# Fitting a helical minibinder to an ArsR regulator

This site on the ArsR regulatory protein from Bacillota posed a mixed chemical problem. A binder had to cover exposed phenylalanines and a proline while also accommodating lysines, hydroxyl groups and the polar backbone of a strand.

Target: MIIINNKDINKLSELFQLLAEKNRLKILFALEAEPLSVTEITKVTELSQPLVSFHLKALNEAGLIEKFRKSSFVFNKLSDKNLLFLIKSFINFSDGEFEKKENKSDSTFPFPPFCPPWK

Starting binder: MSEEERERRREELLEMAINIIDEAFDEMVDEHGLPEAIARFGHIADEFLRRVMRKIAERPEFSPELREEVREKLRVYIADMLELAREKQ

A model of the two together, with the target as the first chain:
């Protein structure tokens, strides 16, 4: 049995925020079969090189990918192959397997009123 | 060396240059932090360009003609990064 505390909640929140970026997901799935160089990632994902560089750095700082050199080139690989297995398991939930009734009880603001700069 | 071998070598060196550009970006991010490096990229772009070209110059494999080709690719990269920085507003 796993006991979930506040540190675990915060860590999961940070992980999901990182994974919520569509282009980062594309890059992660591009790395599923084998490590890839920046050039190979740009070709597979059709993203620009600067965008790929940006996302690879974010993923690397979070520990989700690692860089290694082979010959004259740097390659990127998943730190843990199980990451994509876990991400894929969420697809069934996102396909509407759980129907939710929308309860729009009140549309008023829970925060202080936002005042436009004209007023 | 055949014309085909010469072109293959050129392509390999250009791919190596792409890796050098990515490495230099990583270094700039390490120095500035990722959000700051993107938000202020316009202020550091000249230093980024100089850093990449210094790394290229350290490699005798790059002829003067190829170094100029890398410089042009790098200018395109910088322009795209500046556009990315605007889109992250």

All structures and binding effects here came from calculation, not experiment. The 89-residue binder laid its first helix across the site, from target Phe73 to Lys57, while its second and third helices gathered around target Phe54 and Pro50. Each mutant was made from the incumbent, the best design so far.

## Mutant 1

Provided M16W, D22E and Y77R were present, the binder's hold was predicted to loosen sharply. Binder Asp22 and Tyr77 had both hydrogen-bonded to target Ser53. No reliable pose emerged, perhaps because a longer acid and a new cation fitted that shared spot poorly.

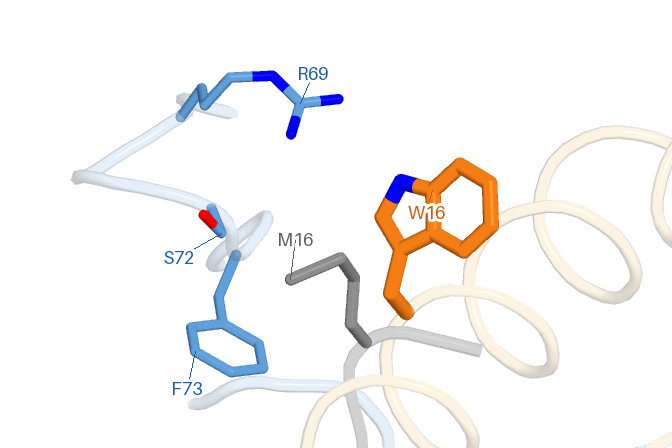
M16W overlaid on the incumbent's pose, with the old side chain gray, the new one orange, and target Arg69, Ser72 and Phe73 blue. These views use one predicted model apiece and draw its polar contacts as dashes; the discussion ignores those that don't recur across predictions.

## Mutant 2

The modelled interaction between the target and the N19D, I78V, D80E mutant benefited, and all three swaps were kept. Binder Asp19 retained the hydrogen bond to target Val74's backbone and packed against Val74 instead of Phe73. Binder Glu80 still met target Pro50, while Val78 made no lasting contact.

Binder Met16 and Ile18 gained contacts with target Ser72 and Val38, respectively, although binder Glu23 lost its salt bridge to target Arg69. The first helix may have seated better, but no swap was isolated.

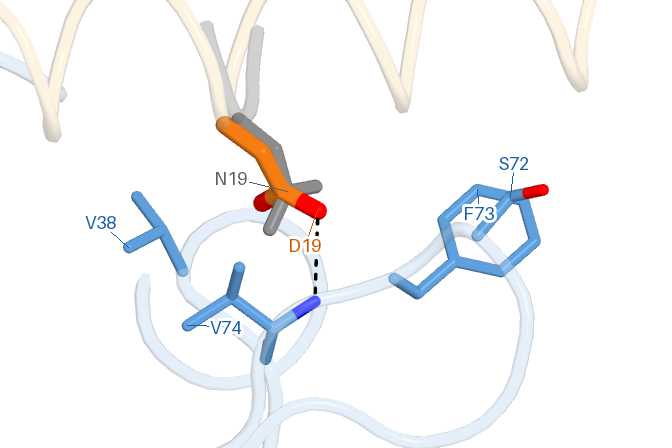
N19D beside target Val38, Ser72, Phe73 and Val74.

## Mutant 3

E15N, V29Y and L34D probably left the binder holding far less tightly, by prediction. Its placement became uncertain. Binder Leu34 had covered target Phe54 and Ala58, a nonpolar patch where burying aspartate would plausibly be costly.

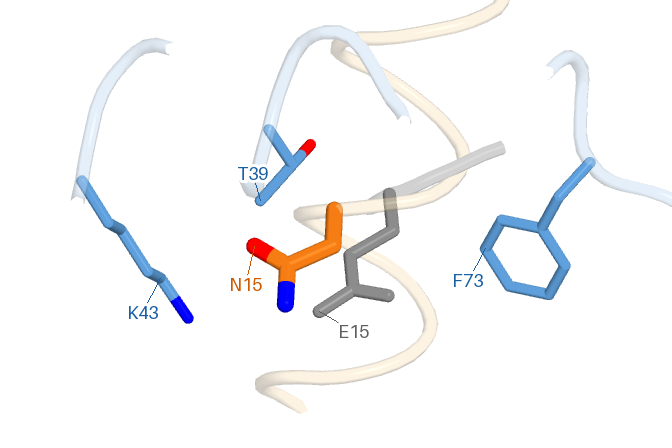
E15N near target Thr39, Lys43 and Phe73.

## Mutant 4

Next to the incumbent, the M16L, I21L, L84A mutant was predicted to bind much worse, with no dependable pose. Binder Leu84 had rested against target Leu51 and Phe54, which alanine might not reach. Binder Met16's packing against target Ser72 and Phe73 was also at stake.

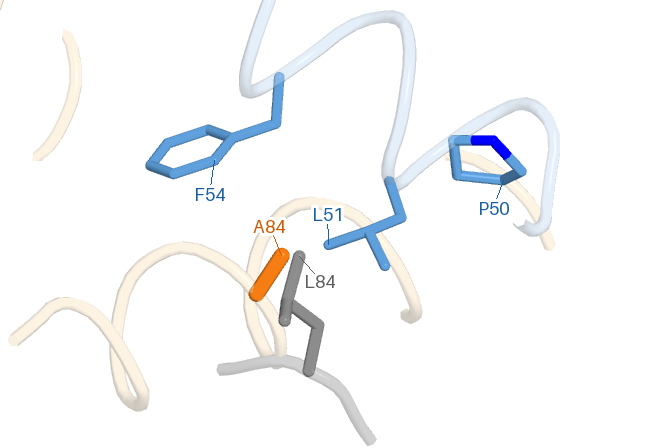
L84A facing target Pro50, Leu51 and Phe54.

## Mutant 5

With D19N, E80D and K88A in place, the modelled binder appeared to fall far short of the incumbent. The two reversions restored their original contacts, and binder Glu23 again paired with target Arg69. Binder Ala88 lost the lysine's contact with target Phe54. Uncovering that ring may have compounded the cost of reverting.

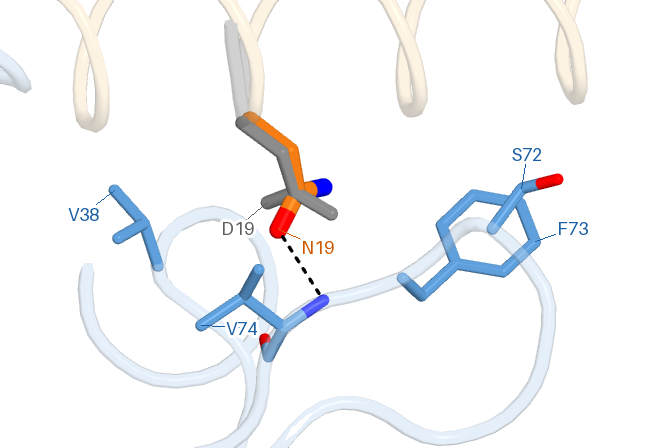
D19N beside target Val38, Phe73 and Val74.

## Mutant 6

Given I18V, D26Q and L34E, the binder's hold was expected to weaken greatly. No trustworthy complex formed. Glutamine could not reproduce binder Asp26's salt bridge to target Lys67, and an acid again replaced the leucine covering target Phe54; either could have hurt.

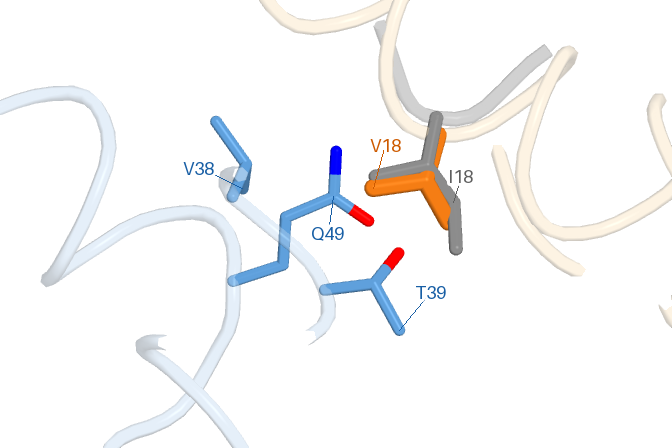
I18V near target Val38, Thr39 and Gln49.

## Mutant 7

The computed interaction between the target and the D22H, D26W, Y77Q mutant suffered badly. Binder His22 kept the hydrogen bond to target Ser53, Trp26 spread over target Leu56, Lys57, Asn60 and Lys67, and binder Gln77 hydrogen-bonded to target Gln49.

However, both salt bridges to target Lys67 vanished, and binder Glu12 and Met16 left target Phe73. The added packing apparently could not repay those losses.

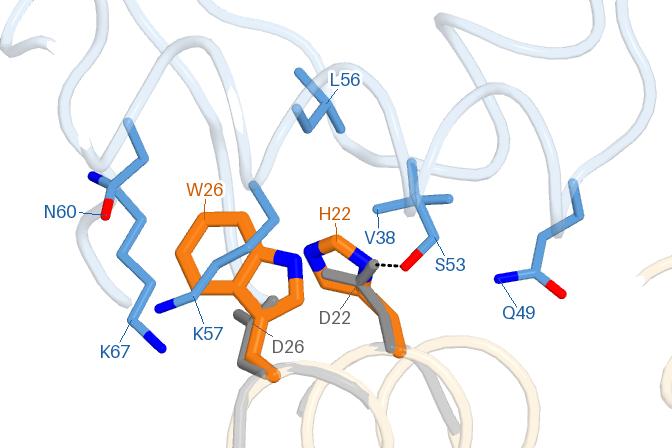
D22H and D26W among target Ser53, Leu56, Lys57, Asn60 and Lys67.

## Mutant 8

E12Y, D22E and L34R most likely left the binder much weaker in predicted affinity. Without a credible pose, the cause stayed open. Lengthening binder Asp22 may have misaligned its bonds to target Ser53 and Lys67, while arginine brought charge to a position facing target Phe54.

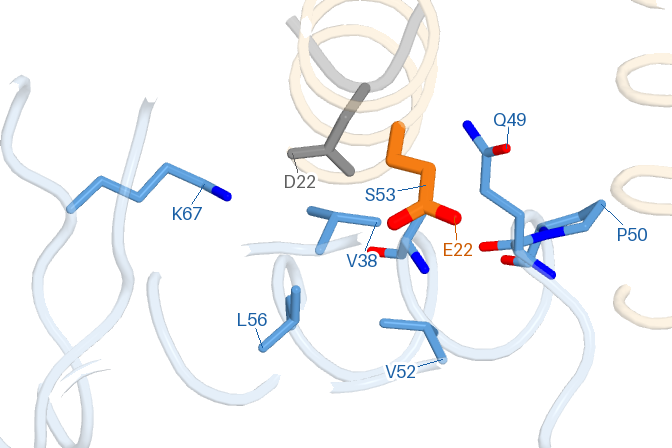
D22E overlaid on the incumbent's pose near target Val38, Ser53 and Lys67.

## Mutant 9

Compared with the incumbent, the E23I, F25L, L84T mutant was computed to bind far worse and could not be placed reliably. Binder Phe25 and Leu84 had both touched target Phe54, so shrinking them together may have opened its nonpolar enclosure.

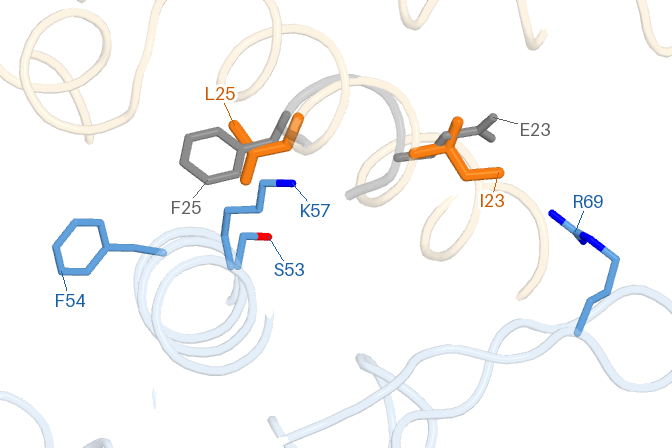
F25L and E23I overlaid on the incumbent's pose near target Ser53, Phe54, Lys57 and Arg69.

## Mutant 10

Carrying M16Y, I18Q and D19W, the binder appeared to trail the incumbent badly in prediction. Its position was unresolved. Tryptophan may have crowded the spot where binder Asp19 met target Val74's backbone, and glutamine was a polar substitute for binder Ile18 against target Val38.

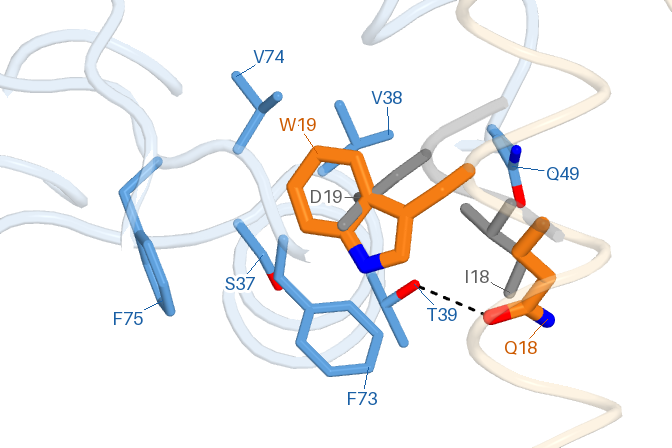
D19W and I18Q near target Val38, Gln49, Phe73 and Val74.

## Mutant 11

Provided E15K, I38V and E80H were present, the predicted grip slackened greatly. The replaced binder residues had touched target Thr39 and Phe73, Phe54, and Pro50, respectively. With three regions altered and no convincing pose, the contacts identified no single cause.

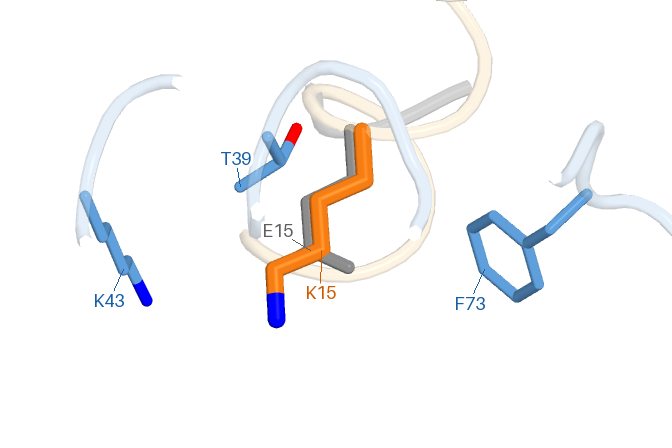
E15K overlaid on the incumbent's pose near target Thr39, Lys43 and Phe73.

## Mutant 12

The target's modelled interaction with the D22N, F25L, M81K mutant suffered severely, leaving no secure arrangement. Binder position 22 lost its charge opposite target Lys67, position 25 lost its ring beside target Phe54, and position 81 gained a charge at target Pro50. Each was a plausible liability.

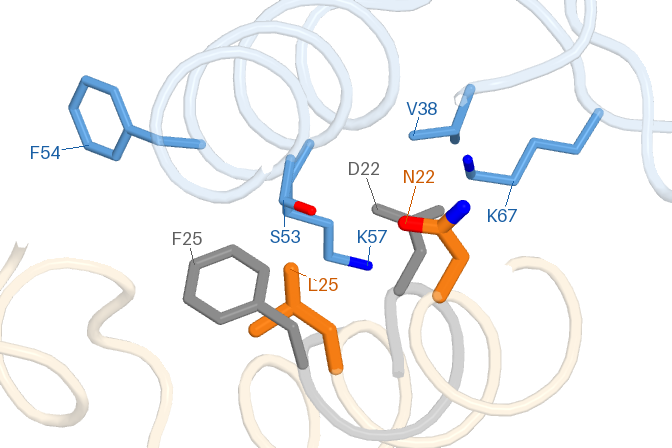
D22N and F25L overlaid on the incumbent's pose near target Ser53, Phe54 and Lys67.

## Mutant 13

By calculation, D19N, D22T and V29Q probably left binding far looser. The docking was doubtful. Binder Asn19 had supported a defined pose before, so suspicion fell more on the other swaps, particularly Thr22, which could not form a salt bridge with target Lys67.

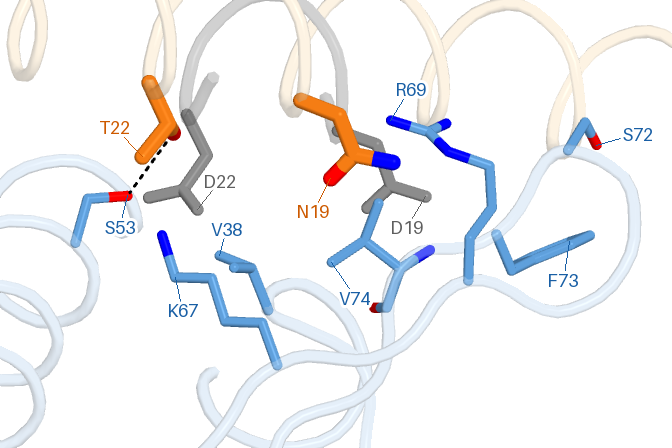
D19N and D22T near target Val38, Ser53, Lys67 and Val74.

## Mutant 14

Beside the incumbent, the I18M, D22F, D30Y mutant was expected to bind much worse, and it found no clear pose. Binder Asp22 and Asp30 had paired with target Lys67 and Lys57. Aromatic replacements removed both charges and may also have been too bulky.

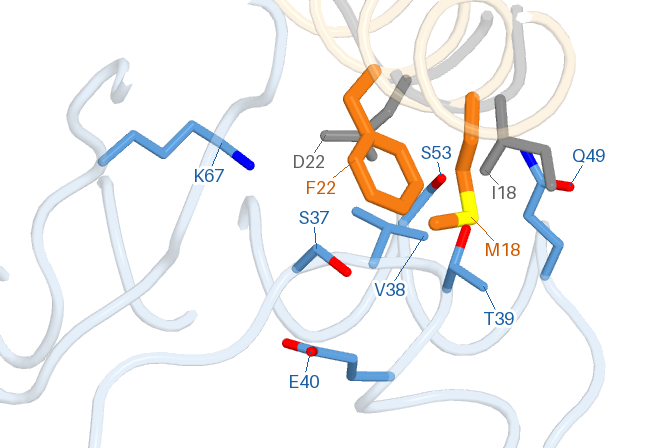
D22F and I18M overlaid on the incumbent's pose near target Val38, Gln49, Ser53 and Lys67.

## Mutant 15

With E15H, V29A and I44L in place, the modelled binder appeared to outbind the incumbent, and it took over. Binder His15 kept the packing against target Thr39 and Phe73 and added a hydrogen bond to Ser37, a dual role suited to a polar ring.

Binder Ala29 still touched target Lys57, which binder Leu34 now reached too, perhaps because alanine left room. Binder Leu44 made no stable target contact. The credit belonged to the set.

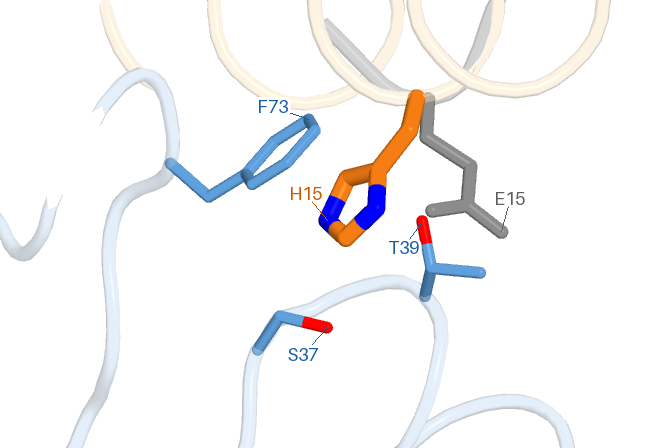
E15H beside target Ser37, Thr39 and Phe73.

## Mutant 16

Given S63P, Y77F and A79E, the binder's hold was predicted to stay about the same, and the incumbent remained. Binder Phe77 lost the hydrogen bond to target Ser53 but still lay against Gln49 and Pro50, suggesting that the ring mattered more than its hydroxyl. Neither other position steadily touched the target.

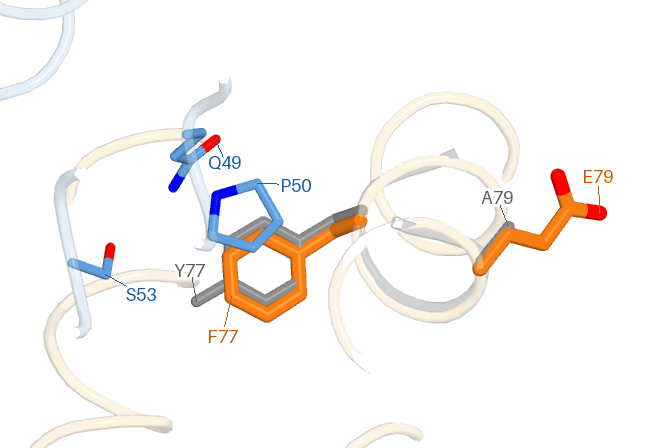
Y77F and A79E with target Gln49, Pro50 and Ser53.

## Mutant 17

The predicted interaction between the target and the F25L, A29V, D30Q mutant suffered heavily, with no settled pose. Earlier incumbents had tolerated Val29. Likelier causes were losing binder Phe25's ring against target Phe54, or binder Asp30's salt bridge to target Lys57.

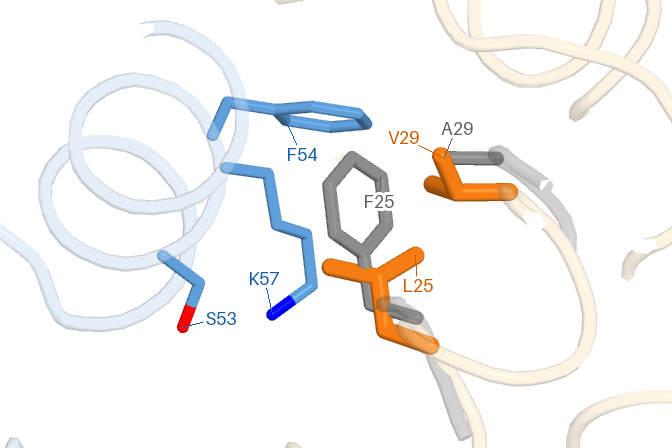
F25L and A29V facing target Ser53, Phe54 and Lys57.

## Mutant 18

I18E, L34M and Y77F probably left the binder holding less tightly in the model. Binder Glu18 gained a hydrogen bond to target Thr39 but gave up Val38, while binder Met34 traded target Ala58 for Glu61. Since Y77F had seemed tolerable before, these lost nonpolar contacts were the likelier cost.

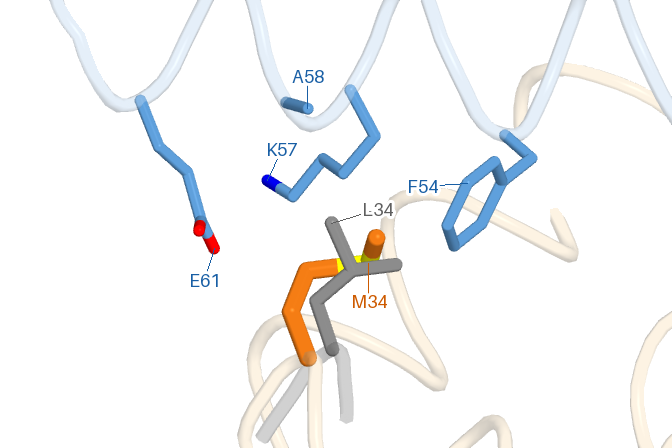
L34M among target Phe54, Lys57, Ala58 and Glu61.

## Mutant 19

Next to the incumbent, the D26E, Y77D, M81K mutant was predicted to bind far worse and lacked a believable pose. Binder Tyr77 and Met81 had covered target Pro50, whose nonpolar ring would presumably offer two charged groups little compensation for shedding water.

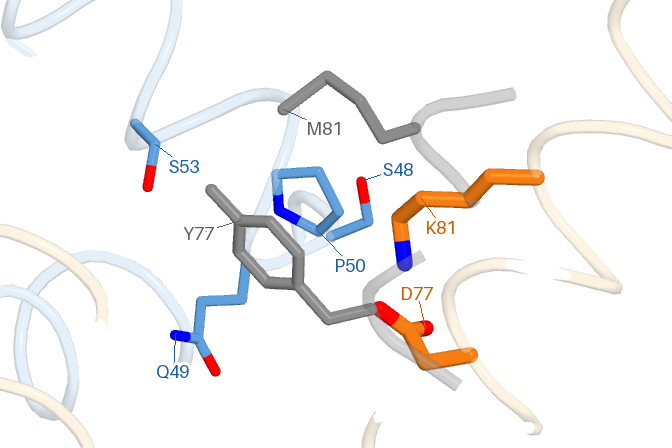
Y77D and M81K overlaid on the incumbent's pose near target Ser48, Gln49, Pro50 and Ser53.

## The resulting design

Mutant 15 was the best overall, carrying E15H, N19D, V29A, I44L, I78V and D80E. It was predicted to bind far better than the start, with a confidently modelled interface.

Final binder: MSEEERERRREELLHMAIDIIDEAFDEMADEHGLPEAIARFGHLADEFLRRVMRKIAERPEFSPELREEVREKLRVYVAEMLELAREKQ

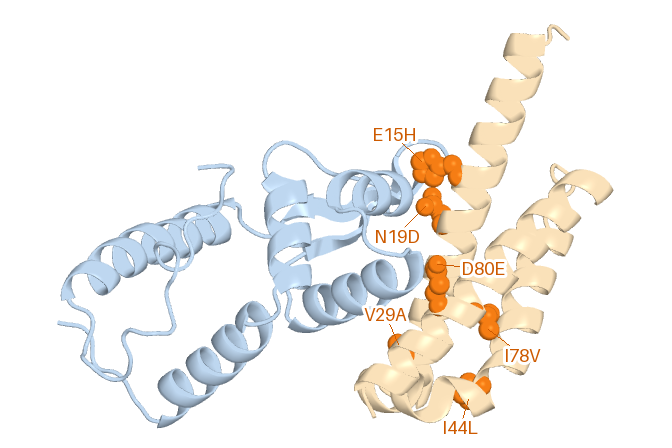
The final complex, with the target pale blue, the binder pale orange and side chains changed from the start as orange spheres.

## What the target wanted

Because swaps always came in groups, preferences at single positions remained inferences. The predictions favored aspartates at binder positions 22 and 26 for target Lys67, and at 30 for target Lys57. They also favored nonpolar cover: binder Phe25, Leu34, Ile38 and Leu84 around target Phe54, joined by binder Lys88; binder Ile18 against target Val38; and binder Met81 with an aromatic ring at 77 over target Pro50.

The predicted gains came with binder Asp19 at target Val74's backbone, binder Glu80 at target Pro50, binder His15 beside target Ser37, and a small residue at binder position 29. The changes to avoid were neutralizing or lengthening the lysine-facing aspartates, shrinking the side chains around target Phe54, and putting charge at binder positions 18, 34, 77 or 81.